# Mutating a minibinder against a DUF2846 domain-containing protein

The starting design is a 69-residue minibinder with three helices. Its target is a DUF2846 domain-containing protein from Flavobacteriales. All structures and outcomes here are computed, so they are predictions that no measurement has verified.

Target sequence: MRNVKKLIFFTSLLLLLTSCASTKQYVKFAGAQSNSETKAQIYVLRPSSFGSAIKMNIYQDDKIIGKLGPNSYLSWDVDASIGEFRIISVAENSDILTIKPVAGKTYYIKQKVKLGVVIARTELELIGKIEAEEMLRRLKKPKSNYAE

Starting design: SELVERLLDFFVDEMAEIAFKAREAESGGKGRRKSPAEREAFRDLLRDALAANPQFRAFLERLARALQQ

On binder helix 1, F11, M15 and I18 lie against L7 and I8 of a target helix, with M15 and I18 also reaching the target's loop residue V118. In the following binder loop, E26 forms a salt bridge with target R121, and K34 hydrogen bonds to the target's A91–S94 stretch.

Binder helix 2 sets F42, L45 and L46 around target I119, while D48 pairs with target K67. Binder L50, N53, F56 and F59 return along the target helix, meeting L15, T11 and L7. Each mutant is made from the running best, initially this design, and compared with it.

## L45->F

The L45->F mutant is likely to bind the target far less avidly than the running best. Binder L45, on helix 2, rests against target I54, K55, M56 and I119. With phenylalanine there, the model finds no reliable placement for the binder. The rigid ring may be too bulky for this spot, though there are no new contacts to confirm that. L45 stays.

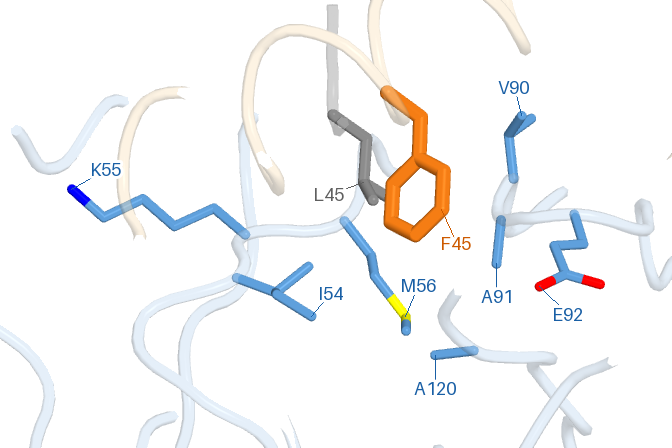
L45->F beside target I54, K55, M56 and A91, with the old side chain in gray, the new one in orange and target residues in blue. Here and below, any dashes link polar atoms that lie close in one sampled model; the discussion ignores those that don't recur across predictions.

## A41->S and F59->K

With A41->S and F59->K together, predicted affinity for the target is maintained. On binder helix 2, A41 only grazes target N57, Y59 and V90, whereas serine hydrogen bonds to N57 and sits against Y59. On helix 3, lysine gives up the contact that F59 makes with target L7. A gain may offset a loss, or both may be minor. Neither mutation is kept.

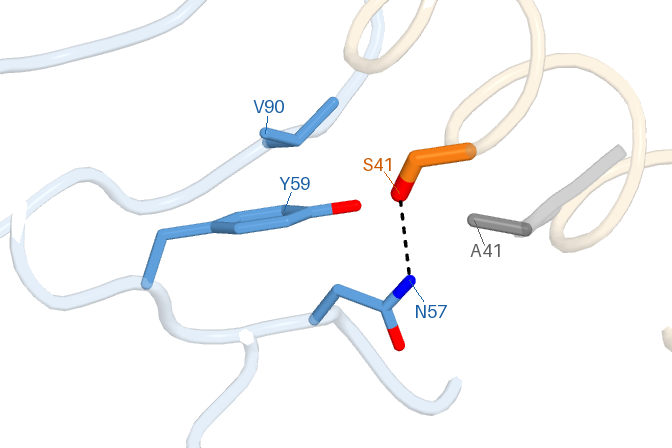
A41->S with target N57, Y59 and V90.

## L45->A

Note on L45->A: it greatly weakens predicted affinity for the target. Alanine removes most of the side chain that meets target I54, K55, M56 and I119, and again no dependable complex emerges. Taken with the phenylalanine result, this suggests that binder position 45 needs a side chain of intermediate size. The running best is unchanged.

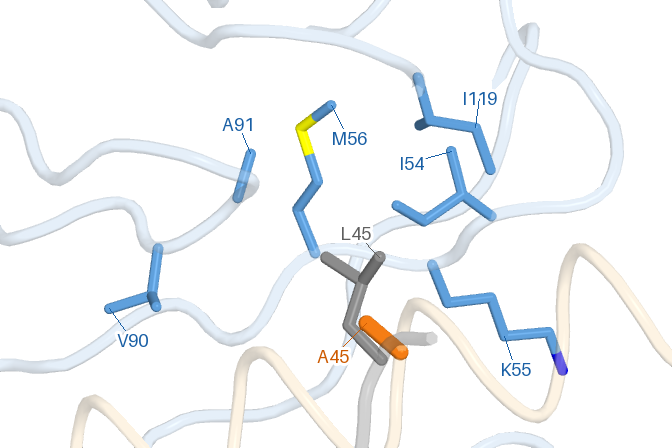
L45->A with target I54, K55, M56 and I119.

## E14->R

Applied to this binder, E14->R is predicted to be neutral for binding. Glutamate and arginine at this helix 1 position both just brush target I8. Elsewhere, binder K34 adds a contact with target E92. The charge reversal probably matters little because neither residue has a charged partner on the target. It is not carried forward.

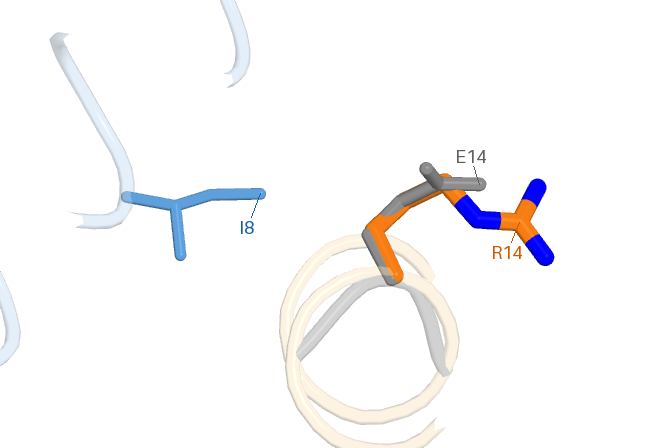
E14->R near target I8.

## Q55->T

The Q55->T mutant is likely to bind about as well as the running best. Q55, on binder helix 3, has only glancing contact with target L14 and T18. Threonine settles more firmly against L14, a reasonable partner for its methyl group, but the added contact appears too small to matter. Q55 stays.

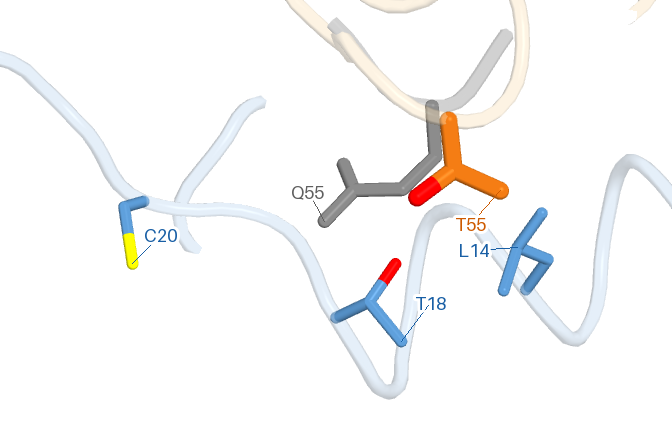
Q55->T with target L14, T18 and C20.

## K34->L

Predicted affinity for the target increases with K34->L. In the binder loop, K34 hydrogen bonds to target S94 and to the backbone of A91, E92 and N93. Leucine gives up those bonds and lies against N93 and S94.

The surroundings adjust as well. Binder E38 gains a hydrogen bond to target S94, F42 reaches V118, and L45 reaches A91. Binder R23 is also no longer close to the like charge of target R121. A lysine is costly to strip of water, so its bonds may have been worth less than this closer fit. K34->L enters the running best.

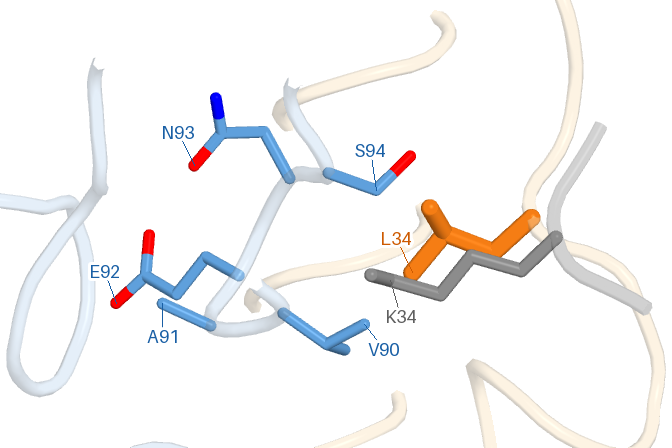
K34->L beside the target stretch from V90 to S94.

## D48->E and R57->M

Note on D48->E with R57->M: the pair leaves predicted affinity as it is. On binder helix 2, glutamate keeps the salt bridge that D48 makes with target K67, so either acid length seems to serve. Position 57, on helix 3, has no lasting target contact as arginine or methionine. Binder A41 loses its contact with target V90. Neither mutation is kept.

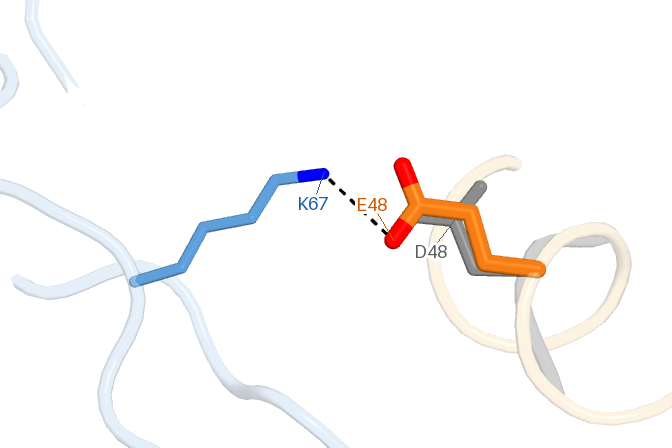
D48->E with target K67.

## K30->R

K30->R is predicted to be neutral for binding the target. This binder loop position makes no persistent target contact with either residue, and the swap preserves its positive charge. New contacts appear elsewhere, between binder M15 and target S12 and between binder R32 and target I96, without changing the outcome. K30 stays.

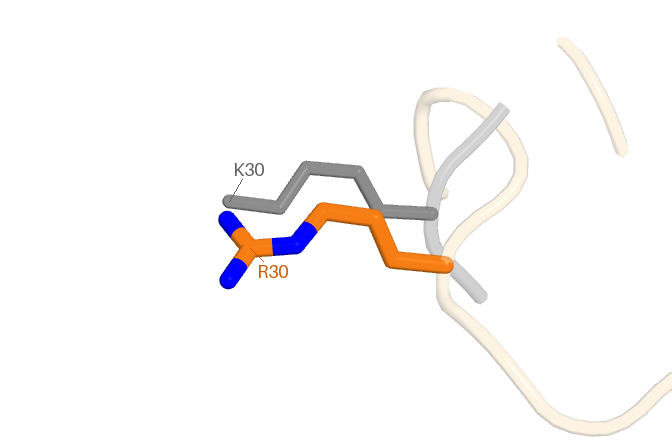
K30->R, with no target residue close enough to be drawn.

## R57->M

The R57->M mutant is likely to bind about as avidly as the running best. Tested alone, this helix 3 mutation again leaves position 57 off the interface. Binder E14, M15 and A49 pick up contacts with target I8, S12 and A53, respectively, while A41 loses V90. These shifts have no evident net effect, and the mutation is dropped.

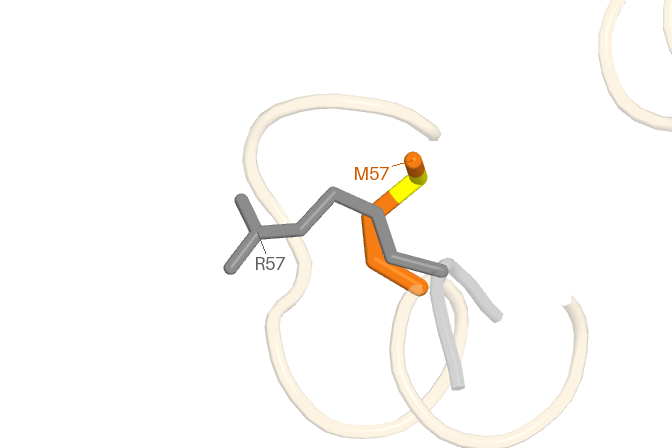
R57->M, with no target residue within drawing range.

## G31->N and A37->R

With G31->N and A37->R, the binder's predicted affinity increases. Loop position 31 has no stable target contact before or after. On helix 2, A37 has none either, but arginine extends across target Y59, hydrogen bonds to the backbone of D61 and forms a salt bridge with D62.

A long, positive side chain suits an aromatic ring with an acidic loop beside it. The contacts therefore point to R37, although the mutations are not tested separately and N31 could affect the loop's shape. Both join the running best.

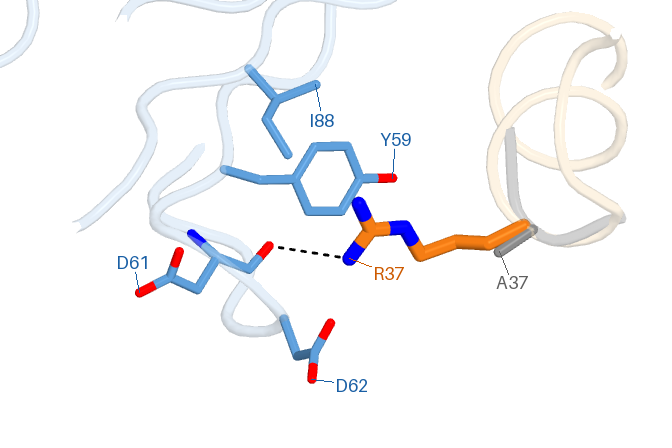
A37->R with target Y59, D61, D62 and I88.

## K30->R with N31 and R37 present

Note on K30->R in this background: it leaves predicted affinity unchanged. Even beside the new N31, neither lysine nor arginine at this binder loop position holds a target contact. The result agrees with the earlier test, and K30 is retained.

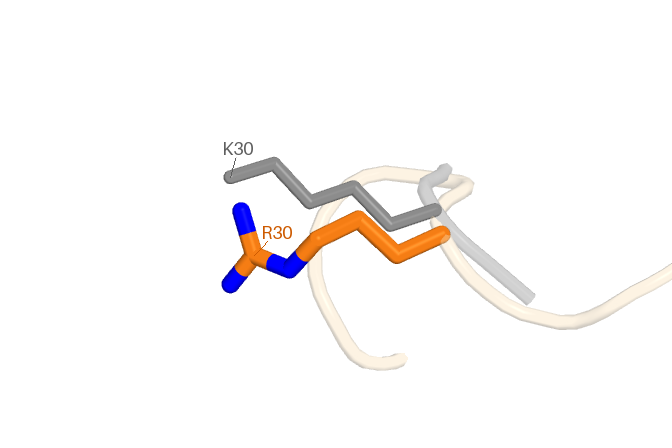
K30->R, with no target residue near enough to show.

## E14->A

Applied to the running best, E14->A is predicted to be neutral. E14 now has no consistent target contact, and alanine only skims target I8. Elsewhere, binder L45 gains contact with target K55. Since acidic, basic and small residues fare alike, this helix 1 position probably contributes little to the interface. E14 stays.

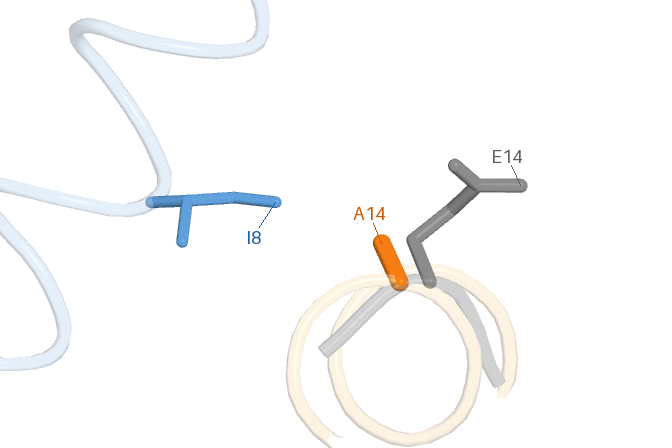
E14->A near target I8.

## M15->L

The M15->L mutant is likely to bind about as well as the running best. Here M15, on binder helix 1, touches target V118, while leucine touches both V118 and I8. Binder E14 gains contact with target I8, L45 with K55, and N53 hydrogen bonds to T18, but F42 loses V118. Either hydrophobic side chain seems to suit this nonpolar patch. M15 is retained.

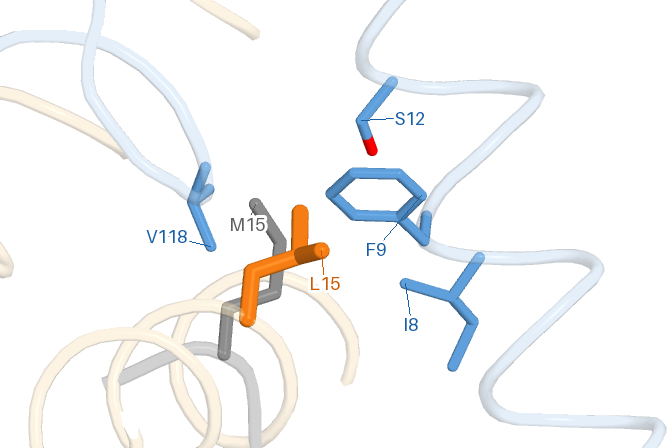
M15->L with target I8, F9, S12 and V118.

## F59->L

Predicted affinity is maintained with F59->L. In the current model, F59 on binder helix 3 has no firm hold on the target, and leucine just reaches target L7. The contact of binder L45 with target K55 and the bond from binder N53 to target T18 appear here too. Together with the earlier mutant containing lysine, this suggests that the ring is dispensable. The running best stands.

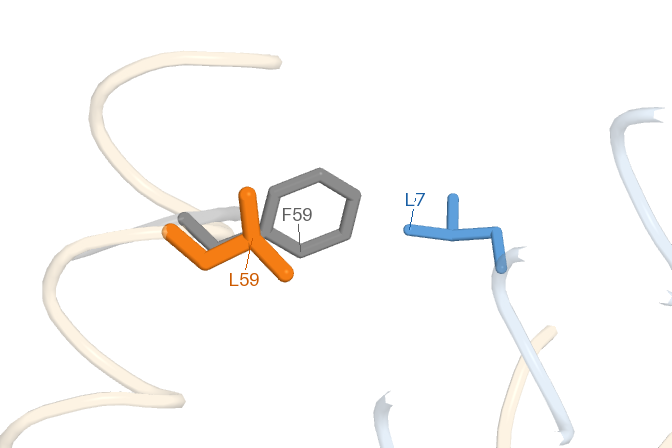
F59->L near target L7.

## L45->N

Note on L45->N: it improves predicted affinity for the target. In the running best, binder L45 makes nonpolar contact with target I54, M56, A91 and I119. Asparagine keeps I54 but otherwise engages polar groups, hydrogen bonding to N57, K67 and the backbone of K55. Nearby, binder F42 and A49 gain contact with target I54, and A41 exchanges V90 for N57.

Asparagine is close to leucine in size, and its amide can both donate and accept hydrogen bonds. A medium-sized residue that satisfies these polar groups would explain all the results here, since phenylalanine and alanine offer neither that size nor those bonds. Those two were, however, tested in the starting design. L45->N is carried forward.

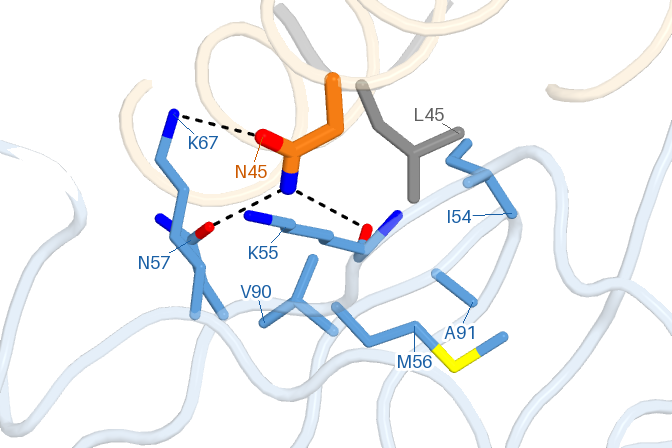
L45->N with target I54, K55, M56, N57 and K67.

## F56->D

F56->D is predicted to be strongly detrimental to binding. F56, on binder helix 3, lies against T11 of the target helix. Aspartate loses that contact and only grazes target L17, and the binder shifts position. Binder A19, A22 and L34 come away from target V118, V117 and N93, respectively, while R23 forms new bonds to the backbone of A91, E92 and N93.

A short, charged side chain is a poor match for this largely nonpolar helix, and the ring may also support the binder's own fold. F56 stays.

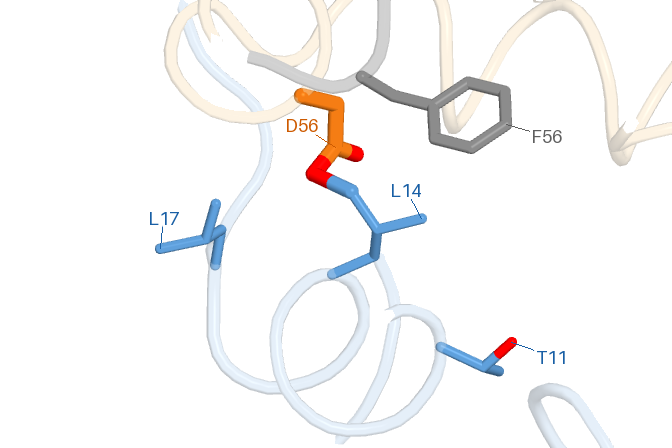
F56->D with target T11, L14 and L17.

## F11->M and I18->K

The mutant carrying F11->M and I18->K is likely to bind about as avidly as the running best. Both positions are on binder helix 1. Methionine keeps the contact of F11 with target L7 and adds I8 and T11. Lysine keeps the contacts of I18 with target I8 and V118 and adds V117, presumably through the hydrocarbon part of its side chain. The broader contact brings no predicted gain, and neither mutation is kept.

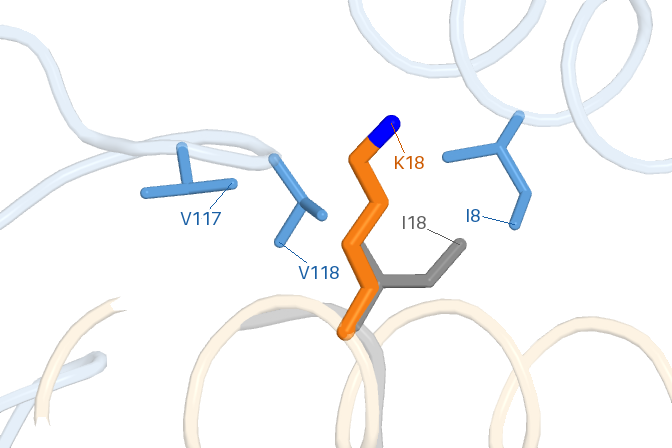
I18->K with target I8, V117 and V118.

## E38->Y

Predicted affinity for the target increases with E38->Y. E38, on binder helix 2, touches target V90 and hydrogen bonds to S94. Tyrosine loses that bond but spreads across Y59, I88, V90 and S94 on the target's strands. Binder R37 also loses its bond to the backbone of target D61.

This patch is mostly hydrophobic, so covering it with an aromatic ring in place of a carboxylate plausibly outweighs the lost bonds. E38->Y joins the running best.

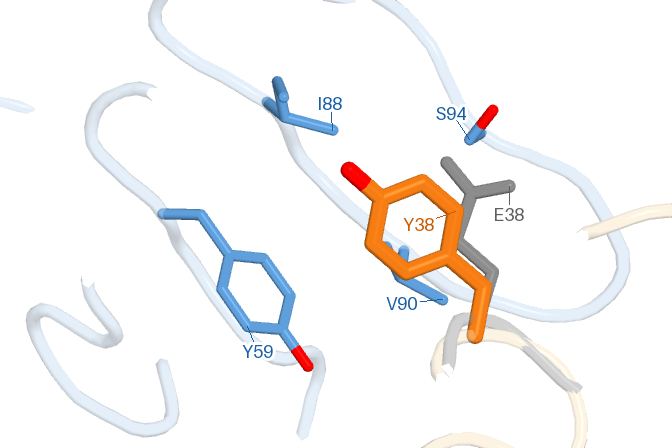
E38->Y with target Y59, I88, V90 and S94.

## F20->K

Note on F20->K: it sharply weakens predicted affinity. F20, on binder helix 1, has only marginal contact with target E92, yet with lysine the model cannot place the binder reliably. The target contacts do not explain so large a loss. One possibility is that the ring helps hold the binder's helices together. F20 is retained.

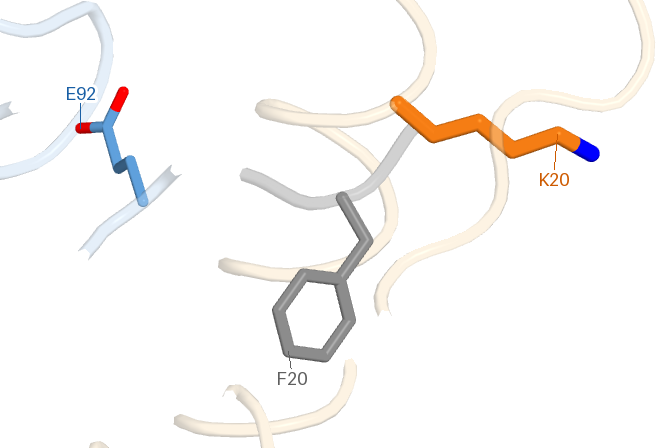
F20->K near target E92.

## The best design

The overall best carries G31->N, K34->L, A37->R, E38->Y and L45->N. It is predicted to bind far better than the starting design, and its interface is modelled with confidence.

Final design: SELVERLLDFFVDEMAEIAFKAREAESGGKNRRLSPRYREAFRDNLRDALAANPQFRAFLERLARALQQ

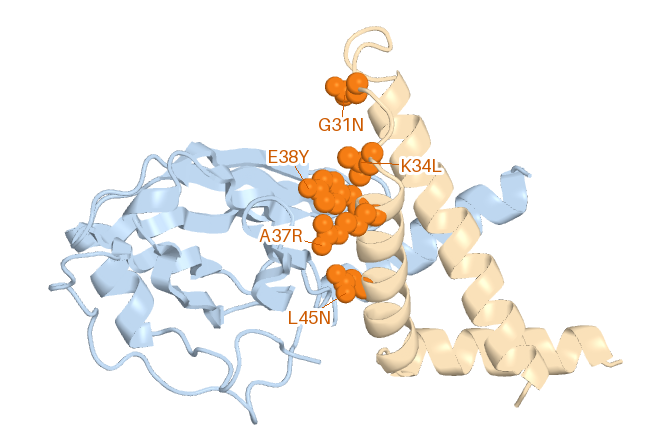
The whole final complex, with the target in pale blue, the binder in pale orange and the side chains that differ from the start as orange spheres.

## What the predictions favor for this target

Along the target's L7–L15 helix and V117–I119 loop, the predictions favor mostly nonpolar cover, supplied by binder F11, M15, I18, F42, L46, L50 and F56. Similar residues are tolerated at 11 and 15, as is lysine at 18 alongside M11. Positions 42, 46 and 50 are untested, as is the salt bridge from binder E26 to target R121.

The predicted gains cluster on helix 2 and the loop before it. Position 34 favors leucine over lysine against target N93. Position 37 appears to suit arginine, reaching over target Y59 toward D62, though it is tested only with N31. Position 38 favors an aromatic ring on target Y59, I88 and V90. Position 45 favors a medium-sized amide that bonds to target N57, K67 and the K55 backbone.

The substitutions tried at binder positions 14, 30, 55, 57 and 59 offer little. The predictions argue against a bulky ring or a very small residue at 45, aspartate at 56, and lysine at 20, where phenylalanine seems to matter despite hardly meeting the target.